# Fitting a minibinder to a plasmid stabilization protein

The starting design is an 89-residue minibinder that lays its second helix across a plasmid stabilization protein from unclassified Betaproteobacteria. All structures and binding changes here are computer predictions, not measurements.

Target: MPRSAGQKRLEWARAARDAFDASIDFIAREDPFTARLVVERVENALTEIQAHPKIGRPAGARGRRAFSIPNTGHIINYRETKSTIRILRWYRSKQNVPR

Starting design: MSSEEIKKIAKRLLKKLRKEVGNSGNAVTLYRFVKVEFKGAAAKTKNKSPTKEDLAEVIKKALKMLDRMDPRIRRKIKEILESFLKEVQ

Predicted starting complex, target first:
């Protein structure tokens, strides 16, 4: 199938894309293998969010959700619109393990 | 083909991919995949001397990844990847 039926497109806000690019570039300078793993985990997370837009916890303003990407120490902040899912922020979690 | 020539080809590929993918969700991850996968392949060599086979393998992996993407952007990205694959084979 060229695309999943009924699923919305994902779009990166420019600031989020720039933060993602910078993060991956930083990791790759020291460990390209780890950088590749992070990219793959982000791809998997985007697929999960696309299939289940409410999978992230509510966070911030109306409709914003946060999804902690497994084994990356990073969080995607996103919002569902009528036609898209917009990735609003990409940032490093300061607390990767809940107490 | 020298490793310097391969690195220049990879830079051209990445420049074209970055321009084409824009801010489209899964396409952005494809661009990052190509960049880091090639860097990883190069790092495995004794003097960071990637071969044309290394770059070809990265492009082939990217083509497989592309099969999962939104068809609205898939055509142009595929053309770019196939053109560069032909150049290094």
């Amino acid at each position: 199938m060229p695309r999943s039926a009924g699923q919305k497109r994902l779009e990166w806000a420019r600031a989020a894309r720039d933060a993602f690019d910078a993060s991956i570039d930083f990791i790759a300078r020291e460990d390209p293998f780890t950088a590749r793993l992070v990219v793959e985990r982000v791809e998997n997370a985007l697929t999960e969010i696309q299939a289940h837009p409410k999978i992230g916890r509510p966070a911030g303003a109306r409709g914003r959700r946060a999804f902690s990407i497994p084994n990356t120490g990073h969080i995607i902040n996103y919002r569902e619109t009528k036609s898209t899912i917009r990735i609003l922020r990409w940032y490093r979690s300061k607390q990767n393990v809940p107490r | 083909m020298s490793s310097e020539e391969i690195k220049k080809i990879a830079k051209r590929l990445l420049k074209k991919l970055r321009k084409e993918v824009g801010n489209s969700g899964n396409a952005v991850t494809l661009y990052r995949f190509v960049k880091v996968e090639f860097k990883g392949a190069a790092a495995k060599t004794k003097n960071k001397s990637p071969t044309k086979e290394d770059l070809a393998e990265v492009i082939k992996k990217a083509l497989k990844m592309l099969d999962r993407m939104d068809p609205r952007i898939r055509r142009k990205i595929k053309e770019i990847l196939e053109s560069f694959l032909k150049e290094v084979q």

The binder's N23 and G25 form backbone hydrogen bonds with a target strand at W12 and L10. Further along, binder V28, T29, R32 and V36 face a largely nonpolar surface including target F20, I24, A35 and V39. Binder N26 and T29 hydrogen-bond to target E43, while binder R32, K35 and E37 form salt bridges. Each mutant is compared with the parent, the best design so far.

## 1. D to T at position 70

Problem: Is this mutation likely to make the binder stickier?

Solution: No, predicted binding is about the same, and the parent stays. The binder's D70, in a loop, only grazes target R9, and threonine finds no lasting partner. A few contacts shift elsewhere, with no evident net effect.

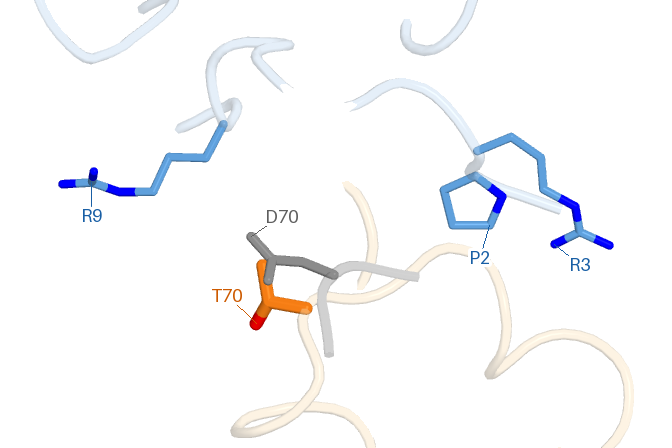
D to T at position 70 near target P2, R3 and R9, with the old side chain gray, the new one orange and target residues blue. Throughout, dashed lines are the polar contacts of just the one model drawn; the text counts only contacts that most of the models share.

## 2. R to L at position 68

Problem: How does binding shift, if at all?

Solution: It is not predicted to shift, so the mutation is dropped. In the binder's third helix, R68 brushes target E43 and N44, while leucine holds no steady contact. The positive charge seems to contribute little here.

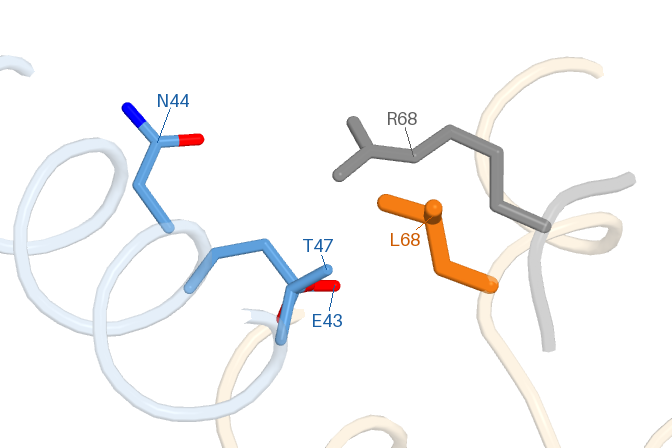
R to L at position 68, with target E43, N44 and T47.

## 3. N to M at position 26

Problem: Does this mutant enhance binding?

Solution: Yes, predicted binding improves, and this becomes the parent. Early in the binder's second helix, N26 hydrogen-bonds to target E43. Methionine gives up that bond and reaches target L10 and L46. Covering these leucines with a longer side chain probably outweighs the loss, even though binder T29 also loses its bond to E43.

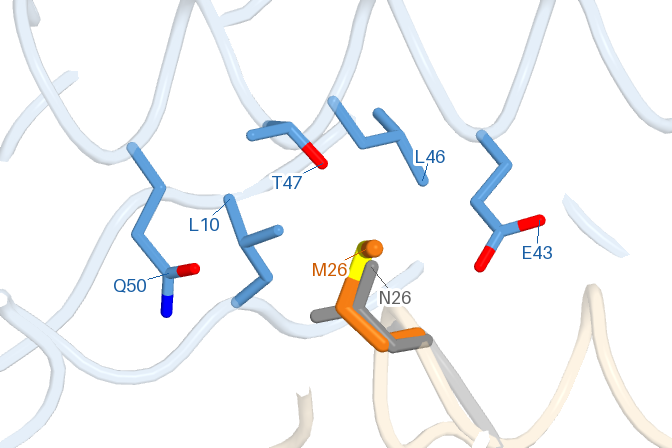
N to M at position 26, with target L10, E43, L46, T47 and Q50.

## 4. G to W at position 40

Problem: After this mutation, does binding go down?

Solution: Yes, it is predicted to fall, and the parent stays. The binder's G40, far along the second helix, scarcely meets target P32. Tryptophan leans on P32 and R36, but binder K61 now sits near the like charge of target R36. That repulsion, or the ring's bulk, may outweigh the added contact.

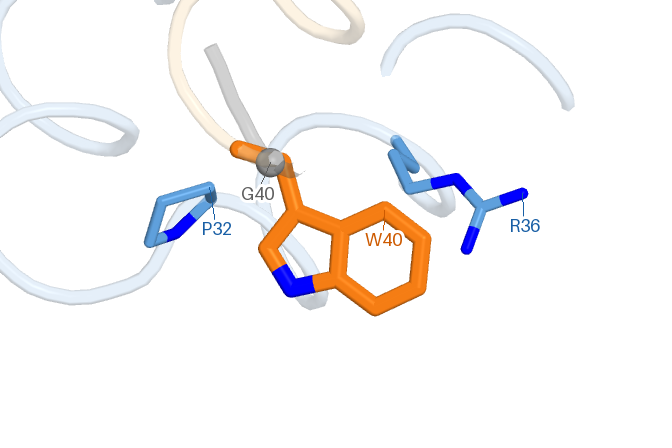
G to W at position 40, with target P32 and R36.

## 5. F to H at position 33

Problem: Is the binder likely to hold the target more tightly?

Solution: No, binding is likely unchanged, and F33 is kept. This ring on the binder's second helix only skims target V39, whereas histidine rests against V39 and E40. The closer contact brings no apparent gain, perhaps because a polar ring is costlier to shield from water.

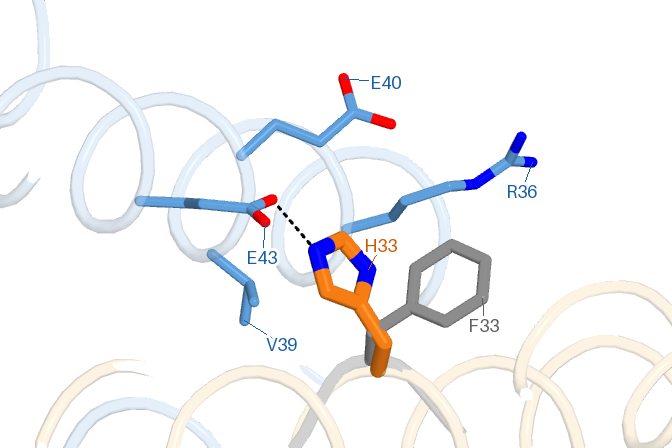
F to H at position 33, with target R36, V39, E40 and E43.

## 6. K to D at position 39

Problem: Which way, if any, does binding move?

Solution: Predicted binding holds steady, and the parent remains. The binder's K39, late in the second helix, touches target A28, while aspartate has no consistent partner. Tolerance of a reversed charge suggests a peripheral position.

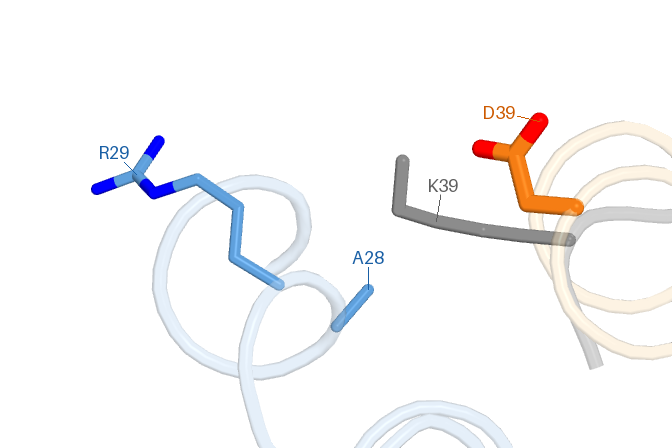
K to D at position 39, with target A28 and R29.

## 7. T to F at position 29

Problem: Does this mutation strengthen binding?

Solution: No, it sharply reduces predicted binding and is rejected. The binder's T29 lies against target E43. Phenylalanine also meets W12, F20, V42 and L46, but binder M26 loses target L46 and binder E37 no longer leans on target R36. The ring probably takes more room than this central spot offers, displacing other contacts.

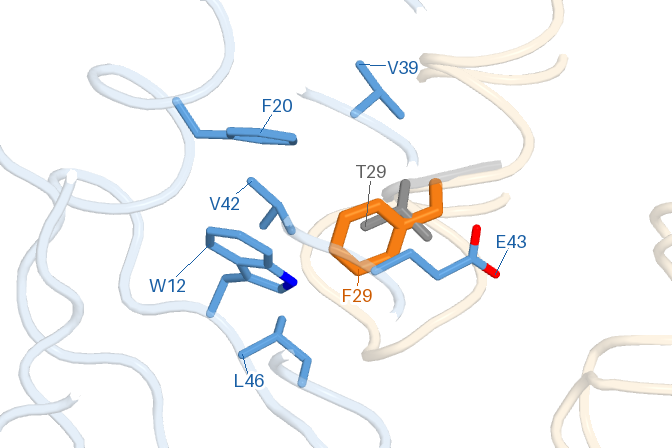
T to F at position 29, with target W12, F20, V39, V42, E43 and L46.

## 8. N to M at position 23

Problem: Does binding drop with this mutant?

Solution: Yes, it drops in the prediction, so N23 stays. This binder loop residue touches target W12 and shares a backbone hydrogen bond with it. Methionine keeps both and adds target R14 and R17, so the contacts do not explain the decline. Asparagine may better suit the turn into the helix.

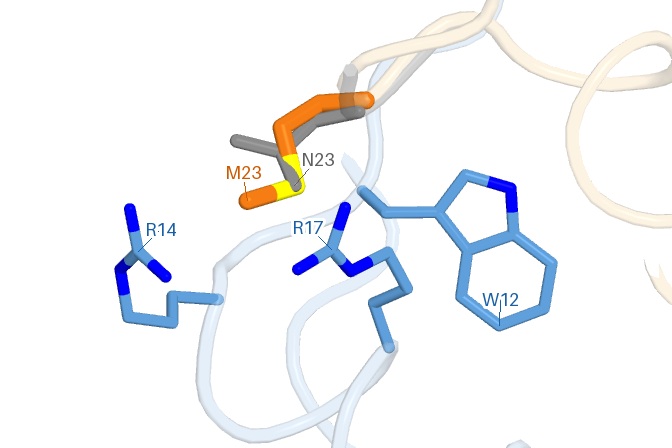
N to M at position 23, with target W12, R14 and R17.

## 9. G to W at position 25

Problem: Is this mutant likely to be stickier?

Solution: No, it is likely far less sticky and is discarded. At the start of the binder's second helix, G25 makes backbone hydrogen bonds to target L10 and W12. With tryptophan, the binder cannot be placed reliably. Such a close backbone approach probably leaves no space for a double ring.

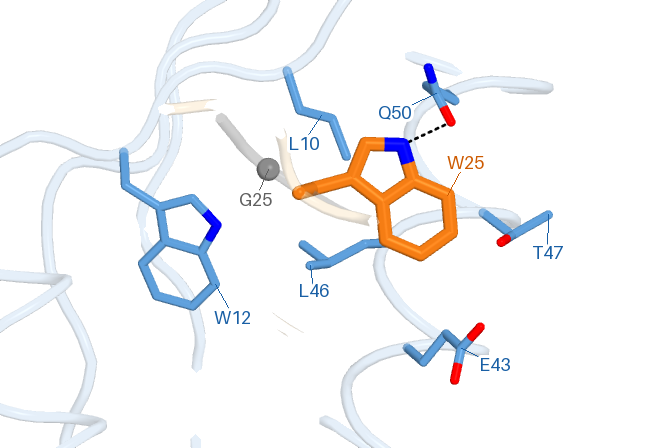
G to W at position 25, with target L10, W12, E43, L46, T47 and Q50.

## 10. G to F at position 25

Problem: How does binding respond to this mutation?

Solution: Predicted binding shifts steeply downward, and glycine stays. In place of the bonds from binder G25 to target L10 and W12, phenylalanine leaves the binding arrangement uncertain. Even a single ring seems too large beside the target's strand.

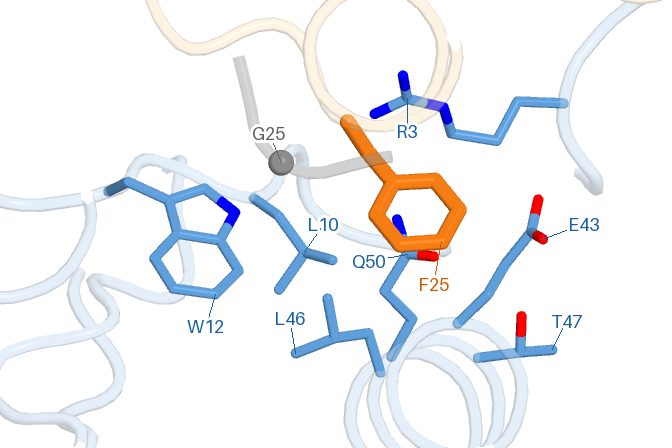
G to F at position 25, with target R3, L10, W12, E43, L46, T47 and Q50.

## 11. V to Q at position 36

Problem: Does this mutant improve binding?

Solution: No, modelled binding weakens, and the parent stands. On the second helix, binder V36 nestles against target P32, A35 and R36. Glutamine trades P32 for I24, and binder K39 loses target A28. A longer, polar side chain probably fits this shallow, mostly nonpolar patch less well.

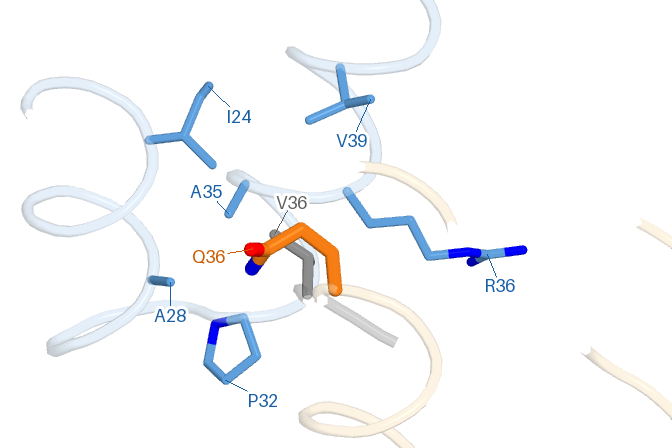
V to Q at position 36, with target I24, A28, P32, A35, R36 and V39.

## 12. R to H at position 32

Problem: Is binding lower after this mutation?

Solution: No, it is predicted to rise, and this becomes the parent, carrying M26 along. Midway along the second helix, binder R32 contacts target F20, D21, I24 and V39 and forms salt bridges with D21 and D25. Histidine keeps the four contacts and replaces the bridges with a hydrogen bond to D21, while binder R18 settles against target R17. A compact, mostly uncharged ring may suit this partly nonpolar site better than a long, charged chain.

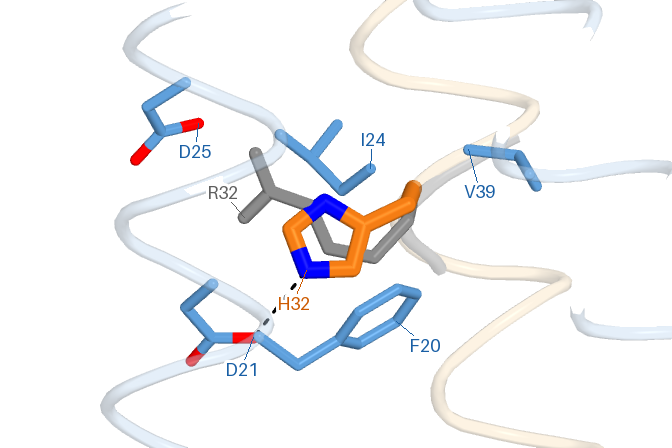
R to H at position 32, with target F20, D21, I24, D25 and V39.

## 13. G to A at position 25

Problem: Is a firmer grip on the target likely?

Solution: No, predicted binding is much the same, and G25 is retained. Alanine keeps the backbone bond to target L10 and touches L10 and W12, but loses glycine's bond to W12. Binder M26 also slips off target L10. There seems to be room for a methyl group, though not a ring.

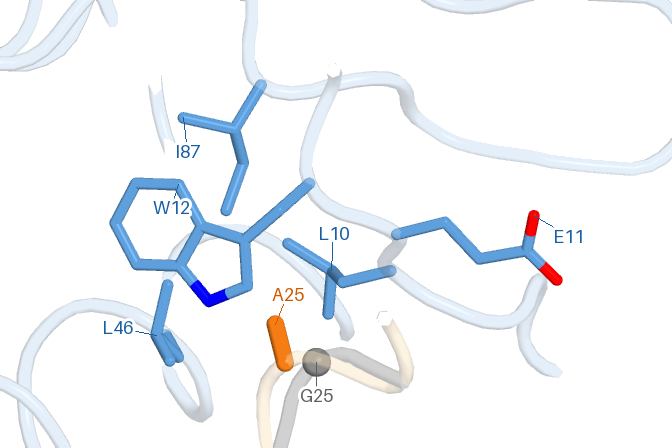
G to A at position 25, with target L10, E11, W12, L46 and I87.

## 14. S to N at position 24

Problem: What happens to binding in this mutant?

Solution: The prediction shows no real shift, so the parent stays. In this binder loop, serine and asparagine alike only graze target L10 and W12. Neither side chain appears to do much at the interface.

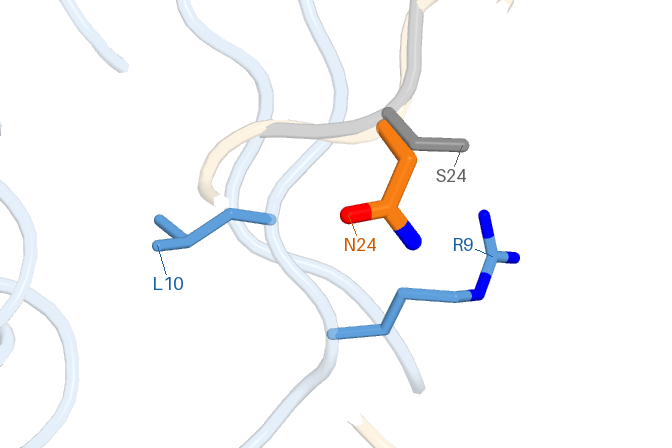
S to N at position 24, with target R9 and L10.

## 15. V to F at position 36

Problem: Does this mutation enhance binding?

Solution: No, computed binding is far weaker, and V36 stays. Phenylalanine keeps target A35 but leaves P32 and R36 for I24, D25 and A28. Binder K39 again loses target A28. Together with the glutamine result, this suggests that size matters here and being nonpolar is not enough.

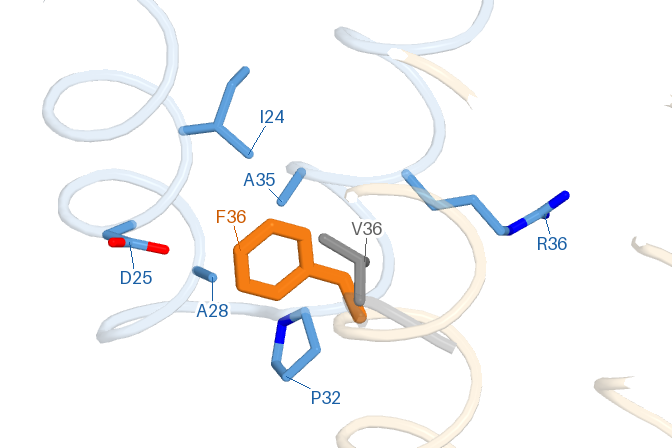
V to F at position 36, with target I24, D25, A28, P32, A35 and R36.

## 16. M to Q at position 26

Problem: Does binding decline after this change?

Solution: No, it is predicted to stay level, and M26 is kept. In this parent, binder M26 touches target L10, E43, L46 and T47. Glutamine preserves the first three contacts and hydrogen-bonds to target T47 and Q50. Both side chains are longer than asparagine, so reach may matter more than greasiness.

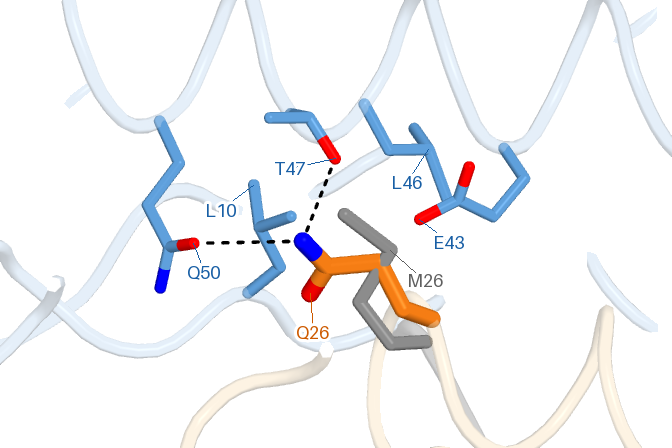
M to Q at position 26, with target L10, E43, L46, T47 and Q50.

## 17. K to V at position 39

Problem: Is the binder likely to become stickier?

Solution: No, it is likely unchanged, and the parent remains. Valine exchanges the contact of binder K39 with target A28 for one with P32. Positive, negative and nonpolar side chains all seem acceptable at this edge.

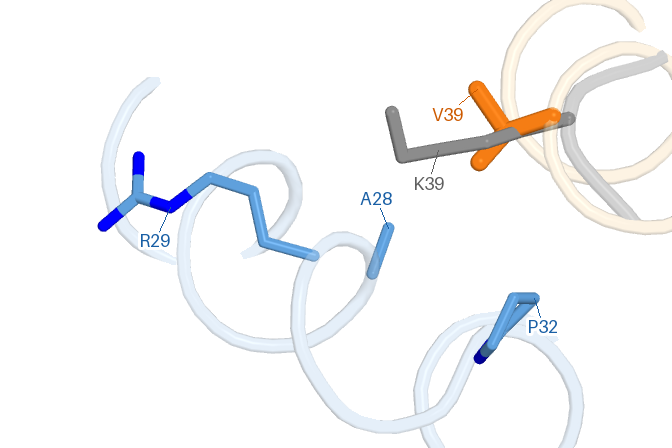
K to V at position 39, with target A28, R29 and P32.

## 18. E to L at position 37

Problem: Does binding shift in either direction?

Solution: No shift is predicted, so E37 stays. This glutamate on the binder's second helix lies against target R36 and forms a salt bridge with it. Leucine keeps the contact without the bridge. The charge pair may be worth little because water competes for it.

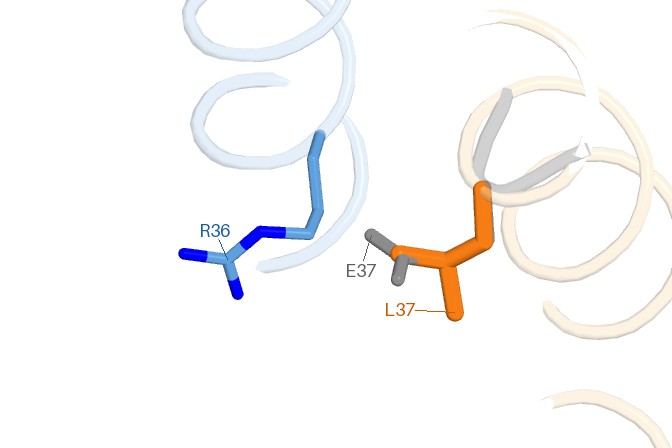
E to L at position 37, with target R36.

## 19. T to I at position 29

Problem: Does this mutant bind more strongly?

Solution: No, predicted binding is essentially unaltered, and T29 is retained. Isoleucine keeps target E43 and adds F20, V42 and L46, but binder H32 loses target V39, among other shifts. Branched like threonine, isoleucine seems to fit where phenylalanine crowds, with gains and losses roughly balanced.

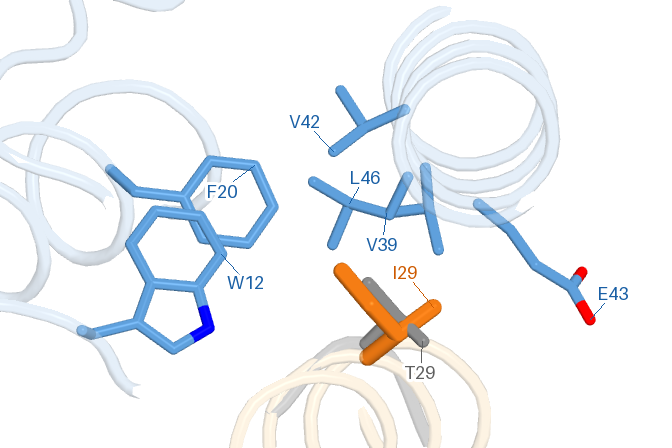
T to I at position 29, with target W12, F20, V39, V42, E43 and L46.

## The best design

The best design carries N to M at position 26 and R to H at position 32. It is predicted to bind far better than the start, with a confidently modelled interface.

Final design: MSSEEIKKIAKRLLKKLRKEVGNSGMAVTLYHFVKVEFKGAAAKTKNKSPTKEDLAEVIKKALKMLDRMDPRIRRKIKEILESFLKEVQ

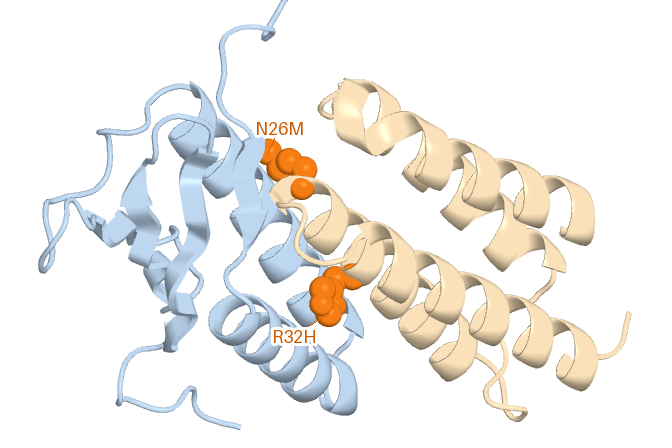
The final complex, with the target pale blue, the binder pale orange and side chains that differ from the start as orange spheres.

## What this target wants from a binder

The predictions favor a close backbone approach to target L10 and W12, with glycine or alanine at binder position 25 and asparagine over methionine at 23. Binder position 26 does best with a long, flexible side chain, methionine or glutamine, that reaches target L10 and L46.

Along the binder's helix, they favor compact side chains: threonine or isoleucine at 29, histidine at 32 beside target F20, D21 and I24, and valine at 36 against target P32, A35 and R36. Binder V28 also contacts target W12, R17 and F20, but is untested. Binder positions 24, 33, 37, 39, 68 and 70 tolerate the substitutions tried.

The predictions disfavor large aromatic rings at binder positions 25, 29, 36 and 40, as well as glutamine at 36. Fit appears to count for more than extra contacts or salt bridges.